# Side-chain swaps in a minibinder against dTDP-3-amino-3,6-dideoxy-alpha-D-galactopyranose 3-N-acetyltransferase

The target was bacterial dTDP-3-amino-3,6-dideoxy-alpha-D-galactopyranose 3-N-acetyltransferase.

Target sequence: MIQNPANLVLPTSLFGGGLVLPYLDFQPVLGENVFIAPNASVIGRTTLGDDVSIWFGAVLRGDIAEVRVGRGSNIQDNSVLHVGDDDPCIVGEEVVVGHKVMLHGCTVENGCTIGMGAIILNKAVIGERSVVGAGALVTQETIVPPRSLVLGSPARVKRELTDAELRKIHANFAAKYVKVAANYRRVLG

Starting binder: MAEILREQTYEIDESKFPSWKAFMERVKKKKWAKGLRPKFELKGNKLTITLLLLTEEEEEEEEKQ

Here is the predicted structure of the unmutated complex.
């Protein structure tokens, strides 16, 4: 029996039995073909677009402000999306959020790739189609223009990405996760 | 008066981004900490992004119009 999203706990037949929990009167809103892995948690004021995948151990906690993840994006294993009082966490469309990433009250625009282990803090803005390197620390209120390569701790914009780099990243990351998620839905459903 | 907390200059290719104005507007519309304001200057192919800390007087003037 499949429960619809309004019933707070989605069964494993939906996408692997991940937890979908309310916060006060707020309930997560899920698009079509969403995958939420076992031991992942999606809480409260959280909106997931179509084809979004939330991987093992990830926590998306929209309580005091909203969390939003746009169409086709993936939030990989053990990543955390959280918010501040006036700091929603907004992830755009076709964004790759690598393993063990901490996104706290920041905005990651469409088509970005966030390397594993990165930390992005309150009010930072990662402009569209940018790459944040593995382990980078993007400090509060850092503004990264579109198509930037961002590295280091503390992170700095190193250069603009080339058209070839952008084509390679786009072809290899977000779409692959949509396909892999479909396999997991089949096996776990 | 206004203090420059952070200034970054980037070389950009505007022809590859259909709407730099939209990006700037999205950033300006974010809720910033008290007194903090992003400013953008585009001169040729160089975009300078400045994070300013306004005085209380400057912030009040900006909010009045």

All structures and binding effects below were computed rather than measured.

## The binder's strands and helix 1

Trial 1 made the swap L51→I in binder strand 3, and computed binding stayed about level. Leucine had grazed target E141, and isoleucine added only a glancing contact with target I143. The starting design remained the running best.

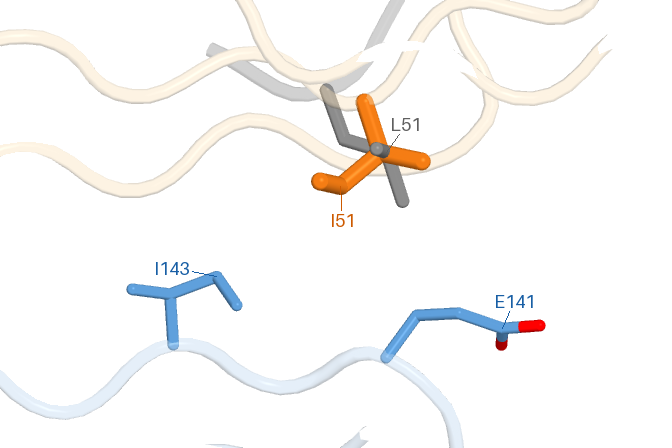
L51→I, with the old side chain in gray, the new one in orange and target E141 and I143 in blue. Here and below, any dashes link polar atoms that lie close in one sampled model; the discussion ignores those that don't recur across predictions.

In trial 2, F17→L in helix 1 was predicted to strengthen binding and was kept. Neither side chain had a lasting contact with the target, but binder S19 gained a hydrogen bond to target R147. The benefit may have been indirect, through a change in how the helix sat.

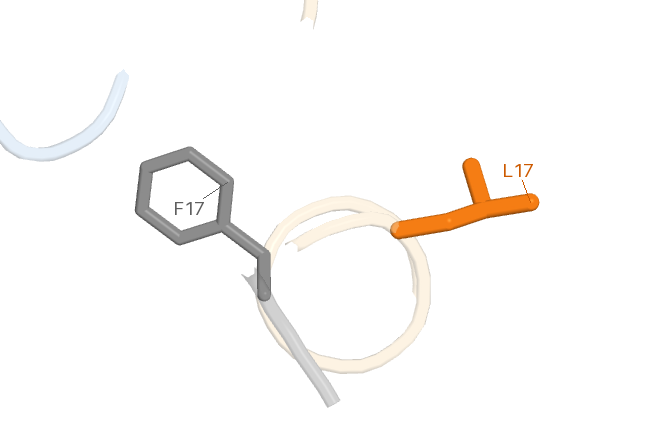
F17→L, with the old binder laid onto the new pose and no target residue near enough to draw.

Trial 3 introduced L5→V in strand 1, with no clear predicted effect. Neither residue engaged the target steadily. Binder R6 gained a hydrogen bond to the backbone of target E141, but the swap was not carried forward.

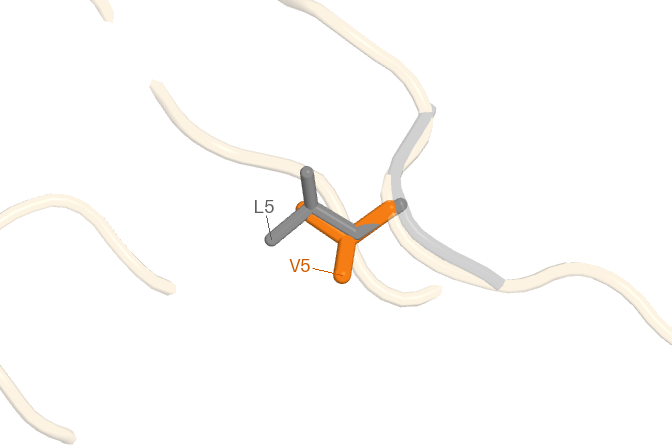
L5→V, with no target residue near enough to draw.

## Helix 1 opposite target E109

Trial 4 combined F23→D and R26→M in helix 1 with P38→A in strand 2. Computed binding went down sharply, and the variant could not be placed reliably on the target. Binder F23 had rested against target E109, V125, G127 and I143 through P146, a largely nonpolar patch that probably suited aspartate poorly. Methionine could not keep the salt bridge from binder R26 to target E109, while binder P38 had only brushed target I143. The three effects could not be separated, and no swap was kept.

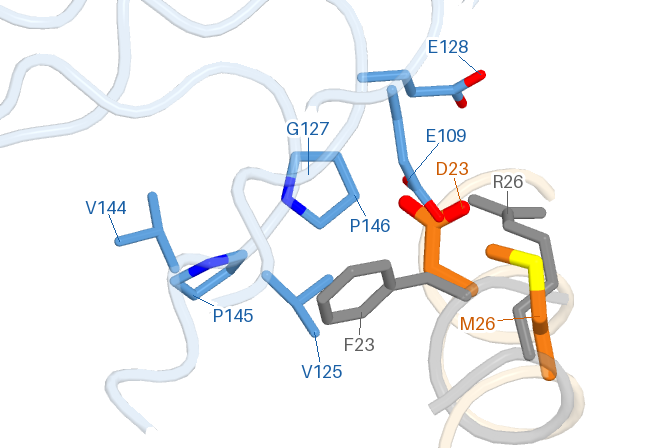
F23→D and R26→M laid onto the earlier pose, near target E109, V125, G127 and P145.

Trial 5 tested R26→D alone, which was expected to hurt and was discarded. The variant's pose was uncertain, but the swap put a negative charge where arginine had paired with target E109, plausibly turning attraction into repulsion.

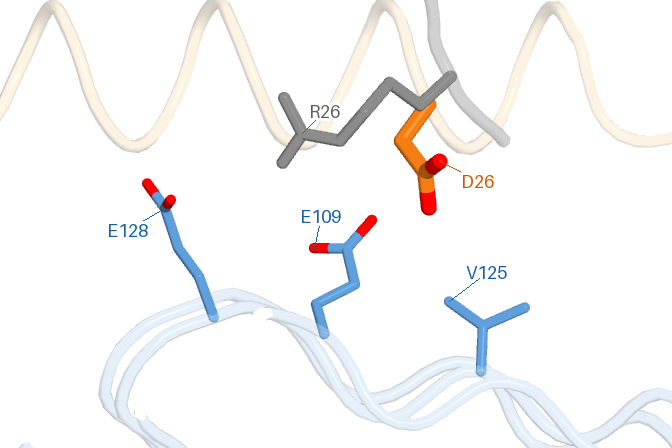
R26→D laid onto the earlier pose, with target E109, V125 and E128.

## Strand 1 along target T139 to T142

Trial 6 paired R6→K with Q8→N in strand 1. The variant was expected to be a stronger binder and became the running best. Lysine retained arginine's hydrogen bonds to target T139 and the Q140 backbone, lost the one to T142, and lay against E141. Binder position 8 shifted its light contact from target V157 to T142. Elsewhere, binder K16 lost a salt bridge to target E160, and binder S19 lost its bond to target R147. Lysine may have fitted this polar loop better, although neither swap was tested alone.

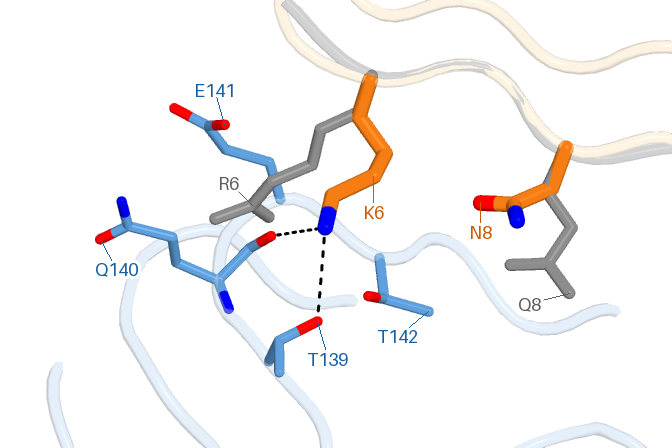
R6→K and Q8→N beside target T139, Q140, E141 and T142, with the old binder laid onto the new pose.

## Helix 1 and its flanking segments

In trial 7, F23→S in helix 1 and A33→S in the following loop were predicted to weaken binding greatly, and both were dropped. No dependable pose emerged. Serine was probably too small and polar to cover the patch under binder F23, though the change to binder A33, which had leaned on target D86, may also have mattered.

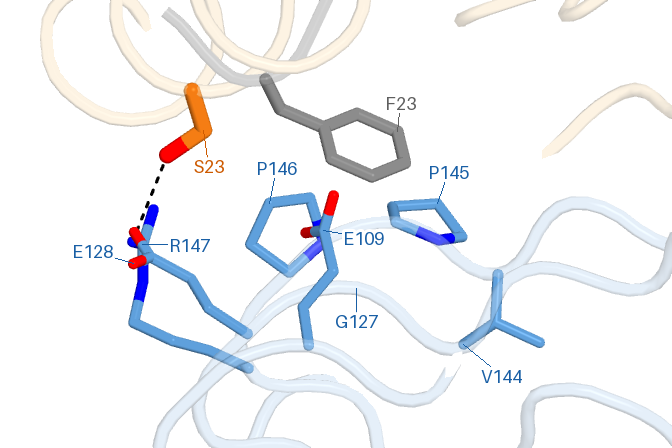
F23→S, with target E109, G127, V144, P145 and P146.

Trial 8 brought N8→H in strand 1 together with F23→T. Computed binding fell steeply, leaving the pose unresolved and the running best unchanged. Binder N8 had only skimmed target T142, so the likelier cause was the loss of the broad ring at position 23, which threonine's single methyl group could hardly replace.

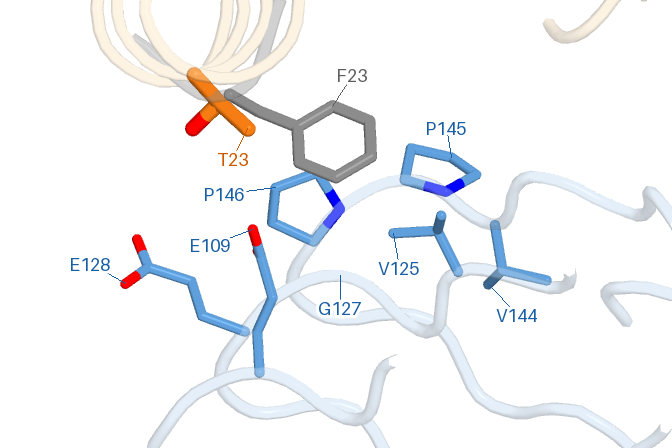
F23→T laid onto the earlier pose, with target E109, V125, V144 and P145.

Trial 9 made K16→R and R26→A in helix 1 and L36→I in strand 2. The result was expected to be a much weaker binder and was set aside, with no trustworthy pose. Binder K16 had sat against target R147 and paired with D163, and binder L36 had touched target K123. Alanine removed the salt bridges from binder R26 to target E109 and E128, a possible cause in line with trial 5.

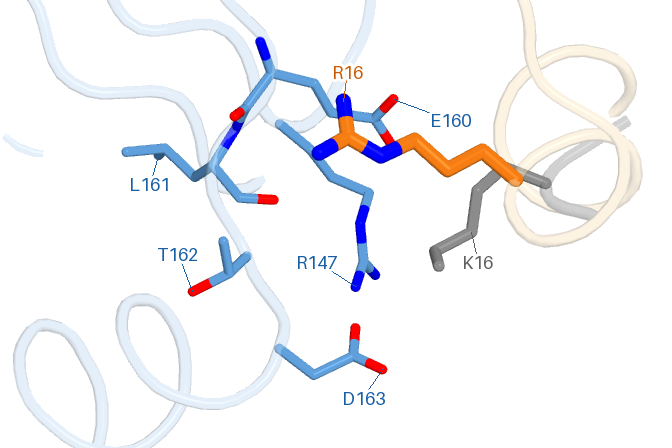
K16→R laid onto the earlier pose, with target R147, E160 and D163.

With K16→L in helix 1 and A33→P in the loop, trial 10 sent computed binding up, and both swaps were adopted. Leucine gave up the salt bridge to target D163 but lay against target R147 and E160, without putting a positive charge beside the arginine. Proline kept alanine's contact with target D86. Reduced repulsion, a stiffer loop or both could have explained the gain.

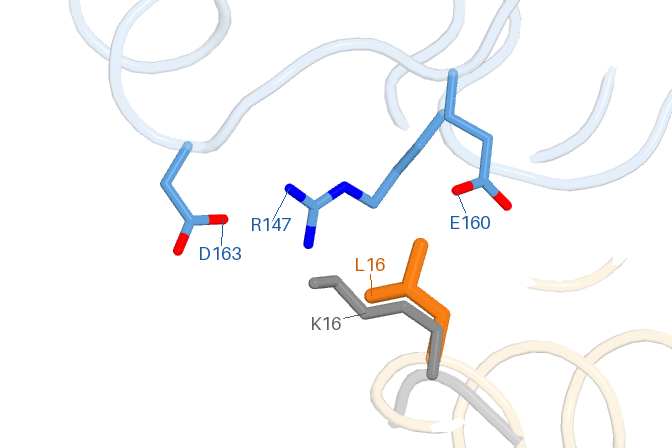
K16→L, with target R147, E160 and D163.

Trial 11 combined Y10→R in strand 1 with S19→D and F23→K in helix 1. The set was expected to hurt badly and was rejected; its placement on the target was uncertain. Binder Y10 had bonded to the target I143 backbone and covered P145 and V157, while binder S19 had grazed target E128 and P146. The swaps thus probably brought charges onto two nonpolar surfaces and an acid near another acid.

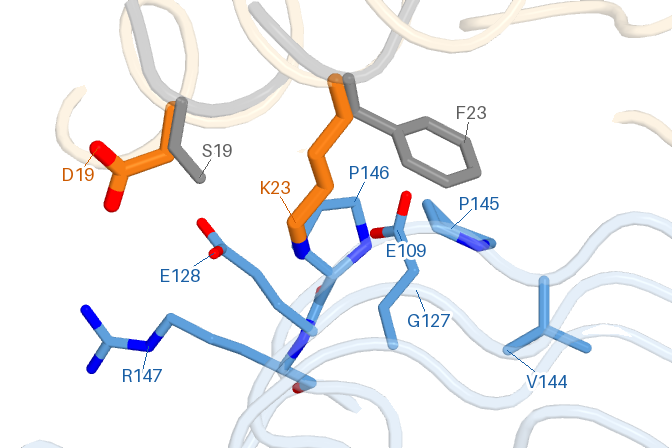
F23→K and S19→D laid onto the earlier pose, with target E109, E128, P145 and P146.

## Around target E141, P145 and E160

Trial 12 applied L51→I in strand 3 to the running best, where it was predicted to weaken binding and was not kept. Leucine by then rested on target E141. Isoleucine reached both E141 and I143, but binder L5 lost its own contact with target E141. That loss may explain why a swap that was neutral in trial 1 carried a cost in this background.

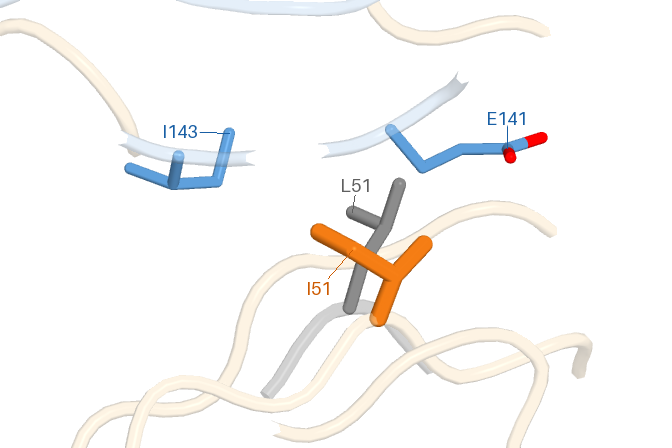
L51→I beside target E141 and I143.

Trial 13 introduced E3→K in strand 1 with L16→S and W20→I in helix 1. Computed binding went up, and all three entered the running best. Binder position 3 had no stable target contact before or after. Serine exchanged leucine's packing against target R147 and E160 for a hydrogen bond to E160, whereas isoleucine only brushed target P145 and P146 where tryptophan had pressed on P145. A hydroxyl is a good partner for a carboxylate, but the gain could not be assigned to one swap.

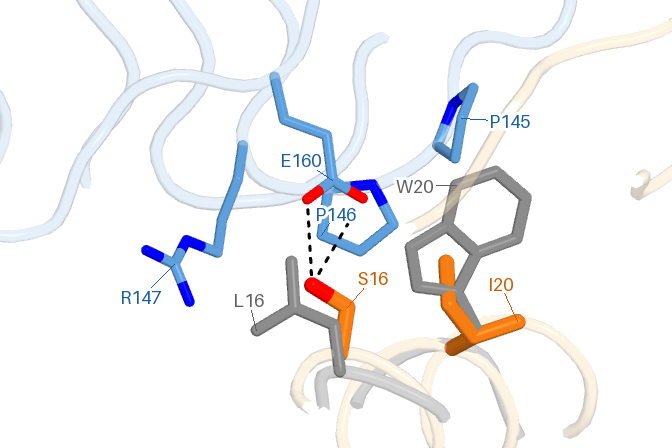
L16→S and W20→I, with target P145, P146, R147 and E160.

In trial 14, N8→Q and Y10→F in strand 1, with I12→M in the adjoining loop, gave a variant expected to be a weaker binder, and it was discarded. Phenylalanine still covered target P145 and V157 but lacked the hydroxyl to bond with the I143 backbone. Glutamine grazed target V157 instead of T142, and methionine settled on target P145 and E160, the latter only skimmed by isoleucine. Binder K6 moved its hydrogen bond from target T139 to T142, and both it and binder L5 left target E141. These losses may have outweighed new hydrogen bonds from binder S16 and S19 to target R147 and E128, respectively.

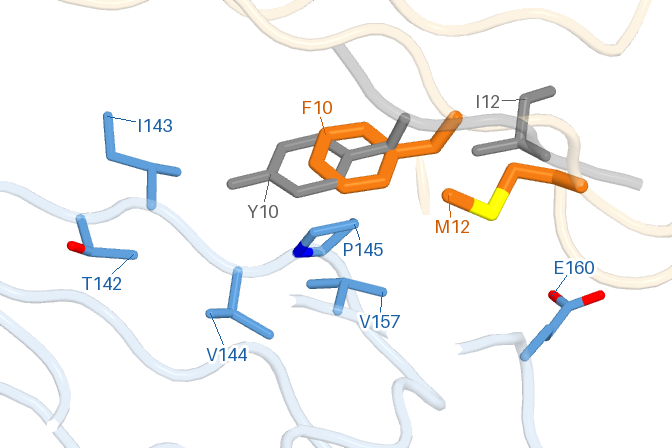
Y10→F and I12→M, with target I143, P145, V157 and E160.

## The nonpolar patch and its polar rim

Trial 15 made Y10→W in strand 1, F23→Y in helix 1 and L51→K in strand 3. Computed binding dropped far below that of the running best, which stood, and the variant had no reliable pose. Tryptophan may have disrupted the bond from binder Y10 to the target I143 backbone, and an added hydroxyl at position 23 may have fitted the nonpolar patch poorly. Lysine also replaced a leucine that had lain against target E141, so the cause remained ambiguous.

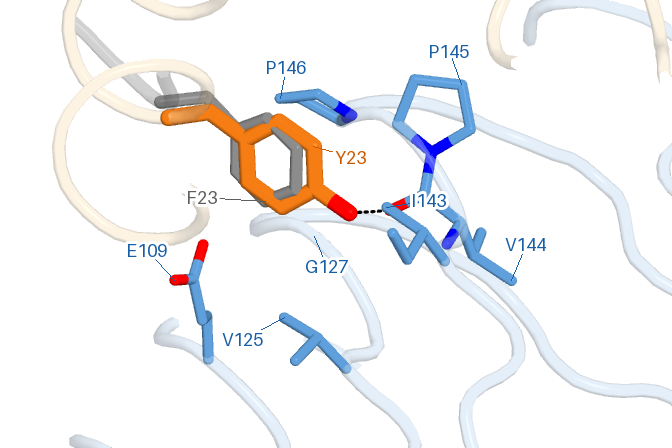
F23→Y, with target E109, V125, I143 and P145.

Trial 16 joined K6→H in strand 1, P33→H in the loop and L36→Y in strand 2. They were predicted to weaken binding substantially, and none was retained. Binder H6 touched target E141 and T142 but lost lysine's hydrogen bonds to T139 and the Q140 backbone. The other two positions kept their packing and added hydrogen bonds, binder H33 to target K123 and the D86 backbone, and binder Y36 to target E141. Binder S19 also bonded to target E128. The losses at position 6 may have dominated, but the contacts did not readily explain so large a drop.

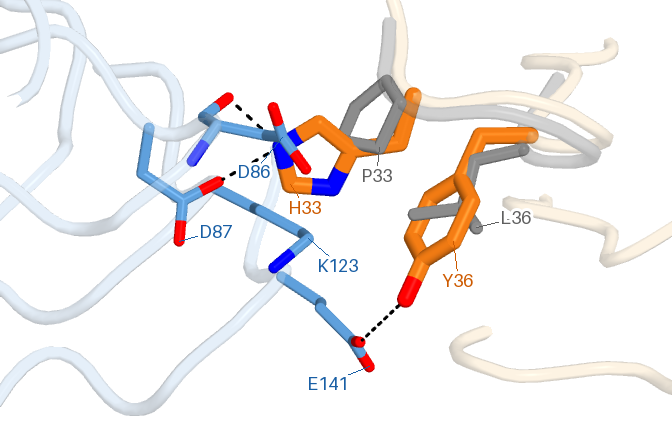
P33→H and L36→Y, with target D86, D87, K123 and E141.

Trial 17 combined L5→Q in strand 1, D13→E in the loop after it and F23→L in helix 1. The swaps were expected to hurt severely and were left behind, with the pose undetermined. Binder L5 had rested on target E141, and binder D13 had made a backbone hydrogen bond to target E160 despite their like charges. Leucine, though nonpolar, may have lacked the flat surface of binder F23, but either companion swap could have contributed.

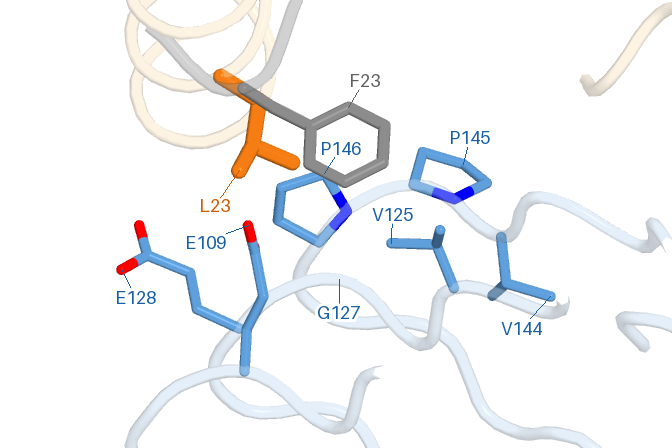
F23→L laid onto the earlier pose, with target E109, V125, V144 and P145.

## The whole interface

The best design overall came from trial 13 and was expected to be a far stronger binder than the start, with a confidently modelled interface. It carried E3→K, R6→K, Q8→N, K16→S (by way of leucine), F17→L, W20→I and A33→P.

Final binder: MAKILKENTYEIDESSLPSIKAFMERVKKKKWPKGLRPKFELKGNKLTITLLLLTEEEEEEEEKQ

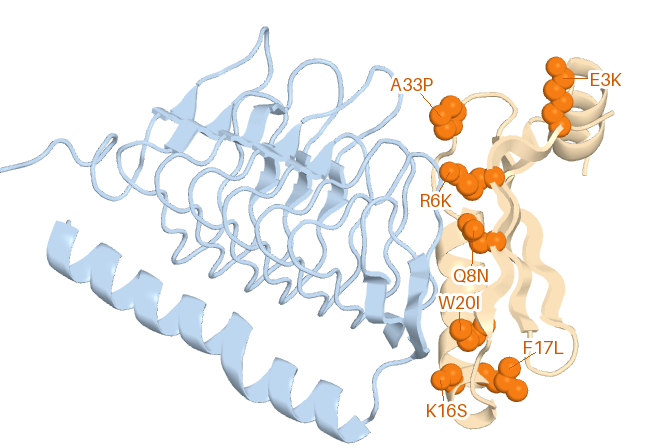
The final complex, with the target in pale blue, the binder in pale orange and the side chains that differ from the start as orange spheres.

The predictions favored phenylalanine at binder position 23, spread over target V125, G127 and I143 through P146. Every replacement, whether charged, polar, aliphatic or aromatic, came with a large predicted loss, though always alongside other swaps. They also favored arginine at binder position 26, facing target E109 and E128, where an acid alone lowered computed binding.

Around this core, the evidence came mostly from combined swaps. The preferred binder had K6 bonding to target T139 and the Q140 backbone, Y10 offering its hydroxyl to the target I143 backbone, and an uncharged residue at position 16 near target R147 and E160. Binder P33, L36 and L51 supplied packing at the rim, and a large aromatic at position 20 was dispensable. The predictions argued against placing charge on the nonpolar patch, removing the positive charge opposite target E109, and trading the hydrogen bonds of binder K6 and Y10 for extra contacts elsewhere.